The target was the core-binding domain of the tyrosine recombinase XerC from Bifidobacterium longum subsp. infantis. The site was a largely helical surface, with hydrophobic patches interspersed with arginines.

Target sequence: TQFDGDIDSFVSYLKSNRGLSANTLKAYRADLTACLHLFELRGVTDLNEITLDDLRSWMAVESRDHARSSMARKTVAVRGFFAWAY

Starting antibody Fv: VH: EVQLVESGGGLVQPGGSLRLSCAASGFTFSKSEMHWVRQAPGKGLEWVAYIDPDIGVTSYADSVKGRFTISADTSKNTAYLQMNSLRAEDTAVYYCARTLETLIGWFFPFLDYWGQGTLVTVSS VL: DIQMTQSPSSLSASVGDRVTITCRASQSIYLNLAWYQQKPGKAPKLLIYSVSTLQSGVPSRFSGSRSGTDFTLTISSLQPEDFATYYCQQSAFSLSLTFGQGTKVEIK

This is the structural model for those sequences.
């Protein structure tokens, strides 16, 4: 995605500053890639274009195919990314 | 106007159960995240549980995991806290609260509206 | 598991004094810091969120600031209605919330 650089920077930050496991970082990267790809398909070209409704829509769509524990991890990853990027 | 009204508190013996309710109005309940926060007499605030009513994702403080269950009924705009295996240290005023309904509030959950609280006393 | 260390635990000050309350986070929490005011027998009230943004209806004598992982609530000129307990709160990288231990402000 066009946001791969931002994702790389965030994952690198988490590795250096939070000491997360390689498996957790891989999962977060996958979650972020999927989330931001969805927004790209909707025409997003800048992270500042993303709205609360976009994030809630992403959560609702994703929850249809994933267990609640997987959704909890995905939510933490995406919140962390946007909080870091903000 | 946003309102949160807790109910269901009372006196219960150790090992007992209670179910607290948080009736919400004045906002789109299914689009809000809800929290329970408690305060033991003379003590500070302690987070208890979280729910996203739309997707059912929950989280709990370690002190209540396995004993408390948070749930929501979006058709009734109500969140619930089922408290089982109650202990004396669970004695507290229990507040429900919602997160700030903005983009920044989604990134950084802050509690902009709180209920009045309901007292739970666990005593022999 | 980010710890919030709030200080002081209590203080006494006169009307008109400048009062400063500090929270220190054990790790970076970005802008994920809010301040709440609680008066006896009442629910907490959100004062400041995202470090420095005042909630609607909060007097301008309240302000928040950050230096690294140190966060400060300042009351520029203490008023009698500011007698209360103040809490900081964060939720970085989790679905849970963490409150500081609280600071009781008493008026001399």
């Amino acid at each position: 995605t066009q946001f791969d650089g931002d994702i790389d920077s965030f994952v690198s930050y988490l590795k250096s500053n939070r000491g997360l496991s390689a498996n957790t970082l891989k999962a977060y990267r996958a979650d972020l890639t999927a989330c931001l790809h969805l927004f790209e398909l909707r025409g997003v070209t800048d992270l500042n274009e993303i709205t609360l409704d976009d994030l809630r829509s992403w959560m609702a769509v994703e929850s249809r195919d994933h267990a609640r524990s997987s959704m909890a991890r995905k939510t933490v990853a995406v919140r962390g990314f946007f909080a870091w990027a903000y | 106007e946003v309102q949160l009204v807790e109910s269901g508190g009372g006196l219960v013996q150790p090992g007992g159960s209670l179910r607290l309710s948080c009736a919400a109005s004045g906002f789109t309940f299914s689009k809000s995240e809800m929290h329970w926060v408690r305060q033991a007499p003379g003590k500070g605030l302690e987070w208890v549980a979280y729910i996203d009513p739309d997707i059912g994702v929950t989280s709990y403080a370690d002190s209540v995991k396995g004993r408390f269950t948070i749930s929501a009924d979006t058709s009734k705009n109500t969140a619930y806290l089922q408290m089982n295996s109650l202990r004396a240290e669970d004695t507290a005023v229990y507040y429900c609260a919602r997160t700030l309904e903005t983009l920044i509030g989604w990134f950084f959950p802050f509690l902009d509206y709180w209920g009045q609280g309901t007292l739970v006393t666990v005593s022999s | 598991d980010i710890q919030m260390t709030q200080s002081p635990s209590s203080l006494s000050a006169s009307v008109g004094d400048r009062v400063t309350i500090t929270c220190r986070a054990s790790q970076s929490i970005y802008l994920n810091l809010a301040w709440y005011q609680q008066k006896p027998g009442k629910a907490p009230k959100l004062l400041i969120y995202s470090v420095s943004t005042l909630q609607s209806g909060v007097p301008s004598r309240f302000s928040g600031s950050r230096s690294g992982t140190d966060f400060t609530l300042t009351i520029s000129s203490l008023q009698p209605e500011d007698f209360a307990t103040y809490y900081c709160q964060q939720s970085a990288f989790s679905l849970s919330l963490t409150f500081g231990q609280g600071t009781k402000v008493e008026i001399k």

The prefixes H: and L: mark the binder's heavy and light chains, and unprefixed residues belong to the target. Numbering is sequential along each chain. All structures and binding effects were computed, so experiments might tell a different story.

## Round 1

H:D52S/H:F108Y changed an aspartate in CDR-H2 that grazed Met59 and a phenylalanine in CDR-H3 that rested against Ala83. Predicted binding was essentially unchanged, so the starting design remained the running best. The serine still grazed Met59, while the tyrosine added a hydrogen bond to the Ala83 backbone. Contacts gained and lost elsewhere may have cancelled out.

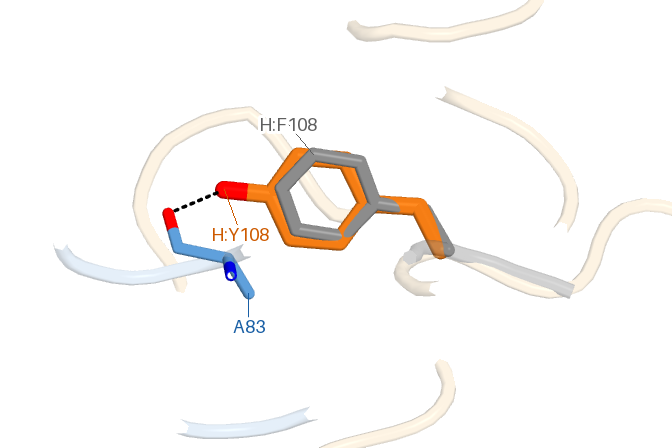
H:F108Y beside Ala83, with the old side chain in gray, the new one in orange and the target in blue. Each close-up shows one of several predicted models, with close polar atoms joined by dashes; the discussion ignores those that don't recur across predictions.

## Round 2

L:L95V shortened a CDR-L3 leucine that lay across Ala72, Thr75 and Val76. The modelled interaction got weaker, and the mutation was dropped. Valine touched Arg79 instead, probably lacking the reach to cover the original patch.

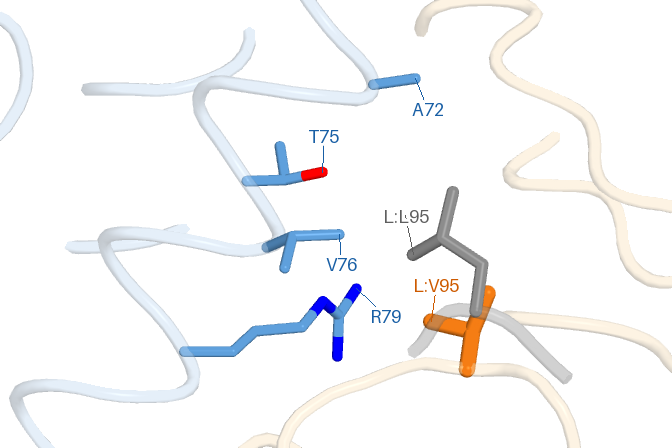
L:L95V with Ala72, Thr75, Val76 and Arg79.

## Round 3

H:E33M replaced the CDR-H1 glutamate that formed a salt bridge with Arg79. This variant was predicted to bind more weakly and was set aside. The uncharged methionine only brushed Arg79, suggesting that the charge pairing mattered.

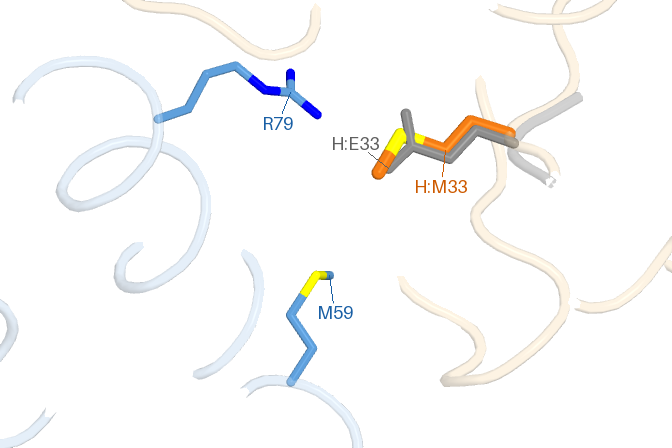
H:E33M with Met59 and Arg79.

## Round 4

H:D54E/H:T102S altered two residues with only glancing contacts, H:Asp54 to Ala60 and H:Thr102 to Leu52. Predicted binding was stronger, and this became the running best. Glutamate, one methylene longer than aspartate, formed a salt bridge with Arg56, although H:Lys31 lost its backbone hydrogen bond to that arginine. The serine still hardly met Leu52. The bridge was the likelier cause, but neither mutation was tested alone.

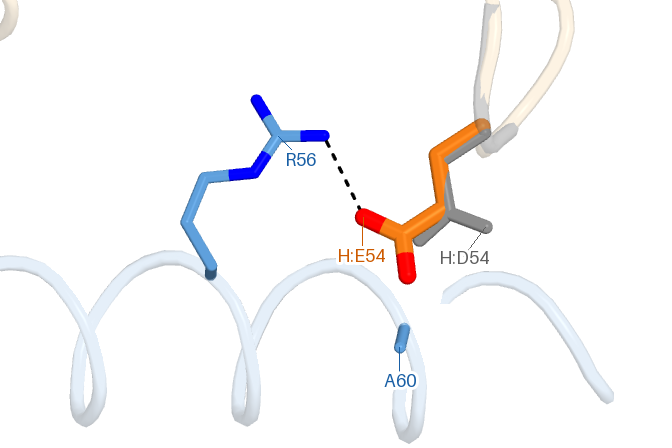
H:D54E with Arg56 and Ala60.

## Round 5

H:E54G removed the side chain now paired with Arg56. The modelled interaction weakened, so the glutamate stayed. Glycine made no lasting contact, and a salt bridge from H:Asp52 to Arg56 also disappeared. The H:Lys31 backbone hydrogen bond returned, but apparently could not replace two charge pairs.

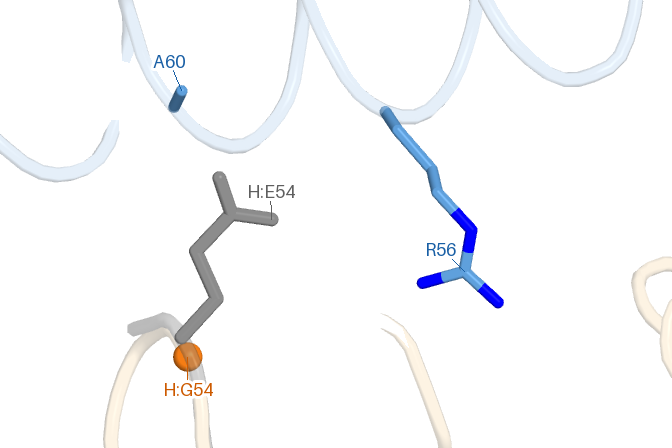
H:E54G with Arg56 and Ala60.

## Round 6

L:F93V exchanged a CDR-L3 ring nestled among Phe10, Leu14, Arg18 and Gly80. Predicted binding was weaker, and phenylalanine was retained. Valine contacted only Val76, and packing shifted elsewhere, with L:Tyr30 leaving Trp84. The small side chain probably could not fill the ring's space.

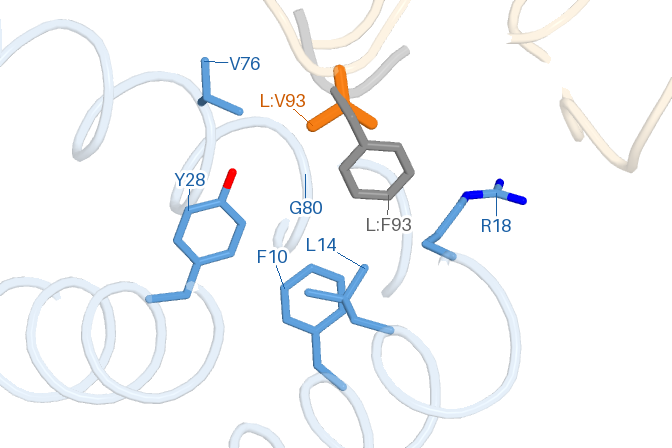
L:F93V with Phe10, Leu14, Arg18, Val76 and Gly80.

## Round 7

H:I55T/H:F108Y changed the isoleucine lying against Met59 and Ser63, together with the phenylalanine on Ala83. The pair was predicted to bind more weakly and was discarded. Both positions kept their partners, and tyrosine again bonded to the Ala83 backbone, but H:Pro109 lost contact with Arg79. Placing polar threonine against Met59 may have been costly, though its effect was not isolated.

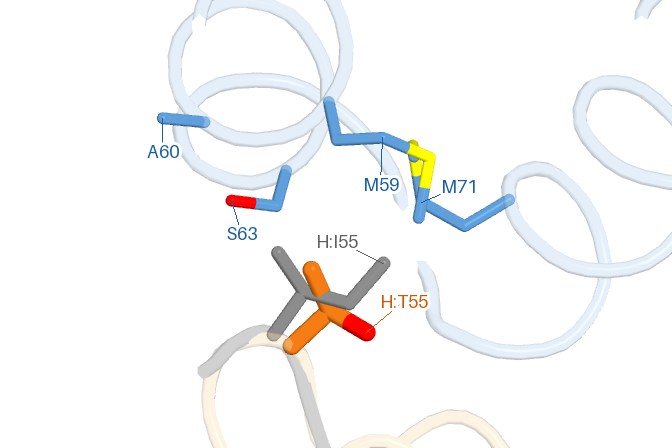
H:I55T with Met59, Ala60, Ser63 and Met71.

## Round 8

H:G56Y/L:S94A replaced a glycine that skimmed Arg68 and a serine in faint contact with Val76 and Arg79. The modelled interaction got weaker, and neither mutation was kept. Tyrosine lay against Arg68, while alanine brushed only Arg79. These contacts did not explain the decline.

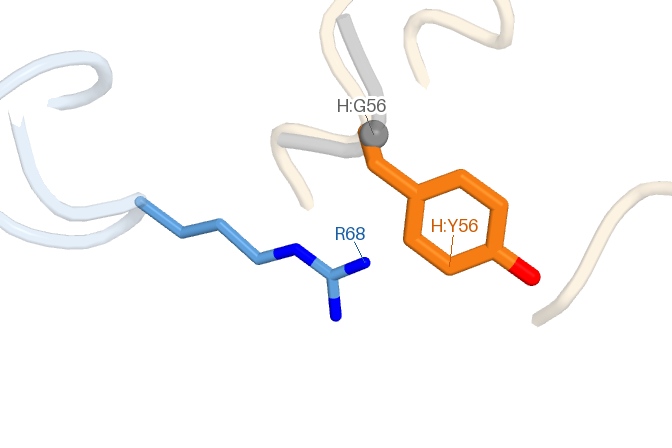
H:G56Y beside Arg68.

## Round 9

H:K31R swapped a CDR-H1 lysine that by now scarcely reached Arg56. The design was predicted to bind more tightly and became the running best. The new arginine formed a salt bridge with Asp53, which presumably outweighed repulsion from the nearby positive charge of Arg56.

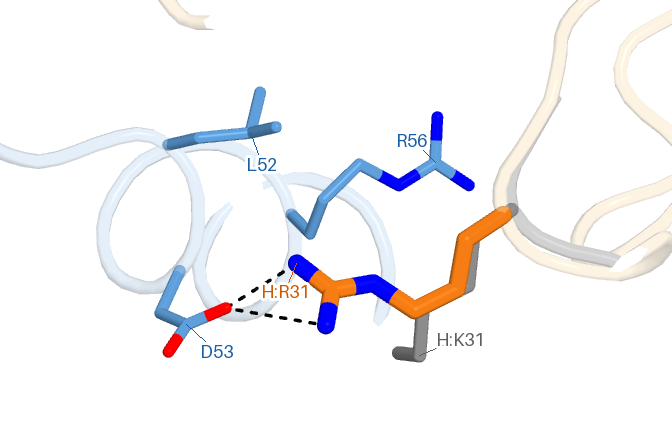
H:K31R with Leu52, Asp53 and Arg56.

## Round 10

H:F107I/L:A92V changed a CDR-H3 phenylalanine covering Phe82, Ala83 and Tyr86, and an alanine with no consistent target contact. Predicted binding was stronger, and both mutations entered the running best. Isoleucine held Phe82 and Ala83 but released Tyr86, while valine lightly touched Arg18. L:Tyr30 gained hydrogen bonds to Tyr13 and Arg18. The loops may have settled more favorably, but the credit could not be assigned to either mutation.

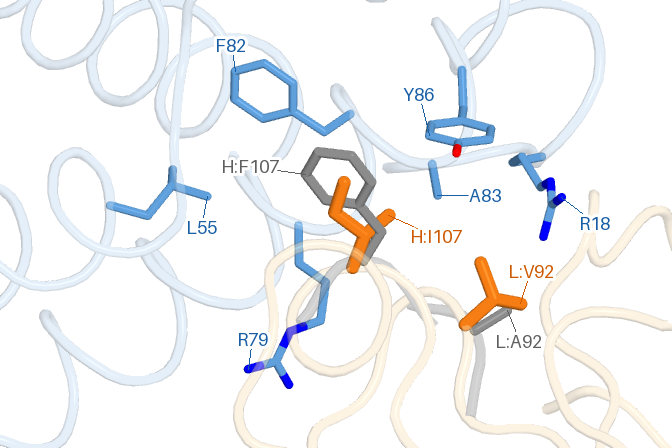
H:F107I/L:A92V with Arg18, Phe82, Ala83 and Tyr86.

## Round 11

L:S28W enlarged a CDR-L1 serine that made a backbone hydrogen bond to Arg18. The modelled interaction stayed about level, and the running best stood. Tryptophan kept that bond and added no contact of its own, although L:Tyr30 lost its bond to Arg18. The side chain here seemed to matter little.

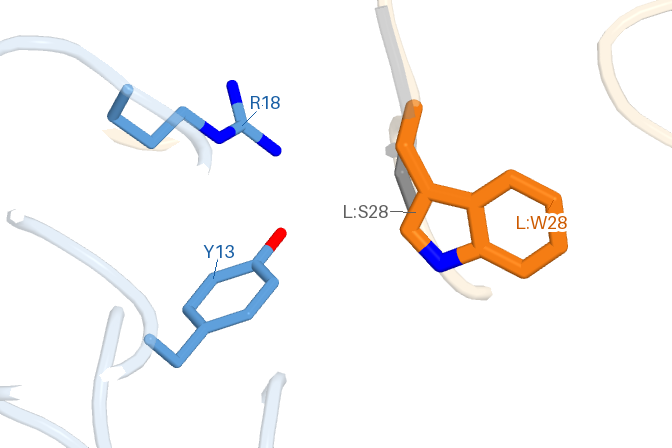
L:S28W with Tyr13 and Arg18.

## Round 12

H:R31E/L:S94V reversed the charge of the arginine that bridged to Asp53 and leaned on Arg56, and replaced the serine grazing Val76 and Arg79. Predicted binding was much weaker, and the pair was rejected. Glutamate made only a backbone hydrogen bond to Arg56, and valine skimmed Val76. The Asp53 bridge vanished, as did the one from H:Glu54 to Arg56. Disrupted charge pairing was the likely cause, though the valine may have contributed.

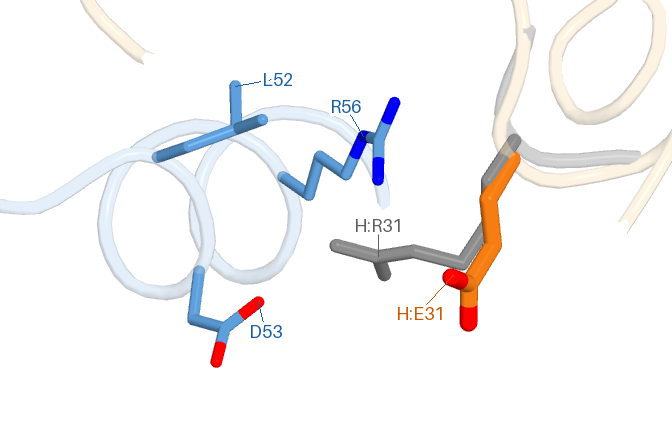
H:R31E with Leu52, Asp53 and Arg56.

## Round 13

H:G56E/L:Q27N changed the glycine skimming Arg68 and a glutamine hydrogen-bonded to Arg18. There was little difference in predicted binding, so neither was adopted. Glutamate formed a salt bridge with Arg68, and asparagine bonded to the Asn17 backbone while resting against Arg18. Losses elsewhere, between L:Tyr30 and Arg18 and between L:Leu95 and Thr75, may have offset these gains.

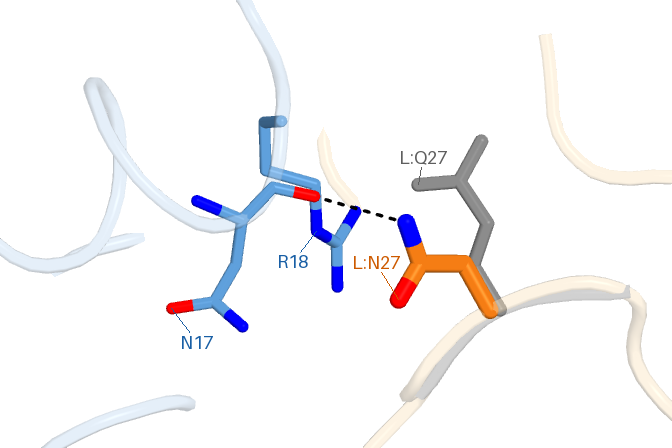
L:Q27N with Asn17 and Arg18.

## Round 14

H:E54L/L:I29E replaced the glutamate paired with Arg56 and an isoleucine in marginal contact with Arg18. The variant was predicted to bind more weakly and was dropped. Leucine lay against Arg56 and Ala60, while L:Glu29 bonded to Tyr13 and bridged to Arg18. H:Glu33 also gained a bridge to Arg56. Losing the H:Glu54 charge plausibly cost more than all this returned, although L:I29E may have carried its own penalty.

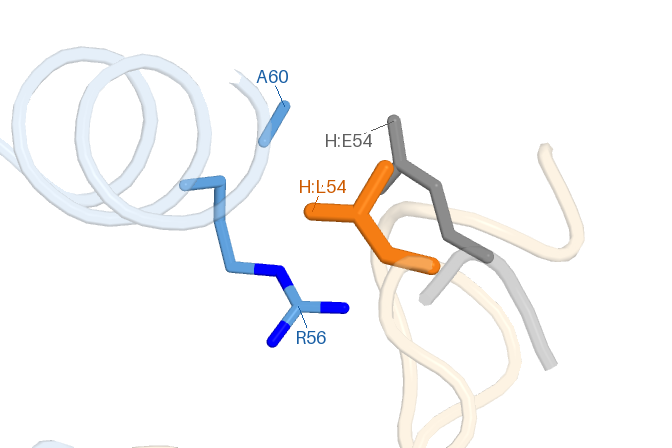
H:E54L with Arg56 and Ala60.

## Round 15

H:I107Q put an amide in place of the isoleucine against Phe82 and Ala83. The modelled interaction got far weaker, so isoleucine stayed. Glutamine retained only Phe82, H:Phe108 left Tyr86, and L:Tyr30 lost its contacts with Arg18 and Ala83. A polar group probably suited this hydrophobic patch poorly, since burying it sacrifices hydrogen bonds to water.

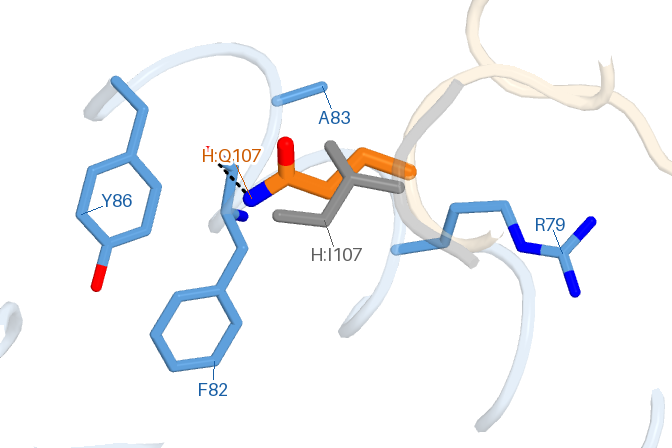
H:I107Q with Arg79, Phe82, Ala83 and Tyr86.

## Round 16

L:L95I substituted an isomer for the leucine spanning Ala72, Thr75 and Val76. Predicted binding was weaker, and leucine was kept. Isoleucine lost all three contacts and merely brushed Arg79. Like valine, it branches next to the backbone, which suggested that shape mattered here beyond size or hydrophobicity.

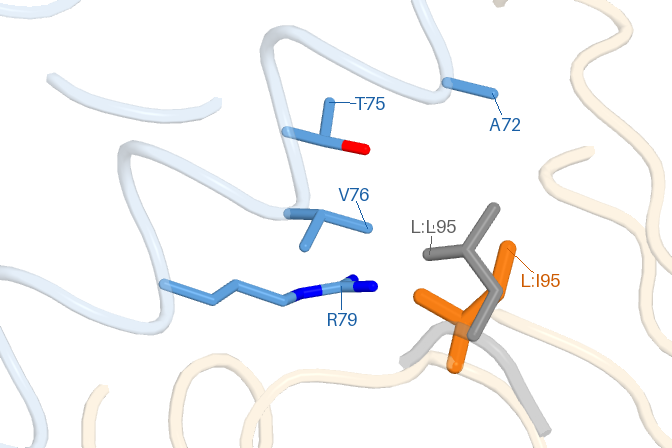
L:L95I with Ala72, Thr75, Val76 and Arg79.

## What the predictions favored

The overall best design came from round 10. It carried H:K31R/H:D54E/H:T102S/H:F107I/L:A92V and was predicted to bind far more tightly than the start, with a confidently modelled interface.

Final sequence: VH: EVQLVESGGGLVQPGGSLRLSCAASGFTFSRSEMHWVRQAPGKGLEWVAYIDPEIGVTSYADSVKGRFTISADTSKNTAYLQMNSLRAEDTAVYYCARTLESLIGWIFPFLDYWGQGTLVTVSS VL: DIQMTQSPSSLSASVGDRVTITCRASQSIYLNLAWYQQKPGKAPKLLIYSVSTLQSGVPSRFSGSRSGTDFTLTISSLQPEDFATYYCQQSVFSLSLTFGQGTKVEIK

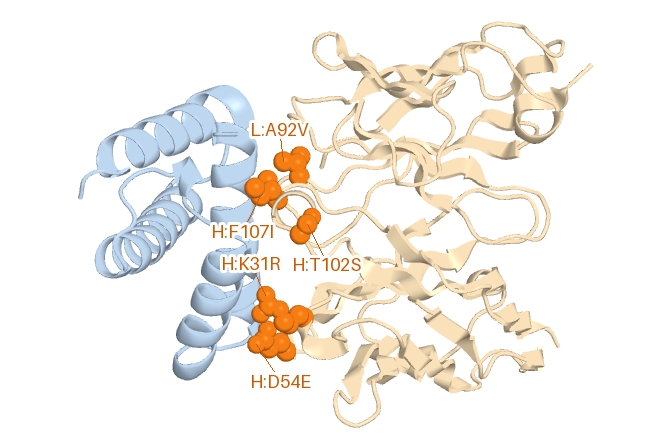
The final complex, with the target in pale blue, the binder in pale orange and the side chains that differ from the start as orange spheres.

The predictions favored complementary charges with sufficient reach: H:Arg31 for Asp53, H:Glu54 alongside H:Asp52 for Arg56, and H:Glu33 for Arg79. They also favored hydrophobic side chains of particular shapes: aromatic L:Phe93 against Phe10 and Leu14, L:Leu95 across Ala72, Thr75 and Val76, and nonpolar H:Ile107 on Phe82 and Ala83. H:Trp106 and L:Tyr30 made broad contacts too, but were never mutated.

The changes to avoid, by these predictions, were removing or reversing the charge of H:Arg31, H:Glu33 or H:Glu54, shrinking L:Phe93, replacing L:Leu95 with a beta-branched residue, and making H:Ile107 polar. Designs that added contacts to Arg68 or a hydrogen bond to the Ala83 backbone showed no predicted gain in the combinations tried.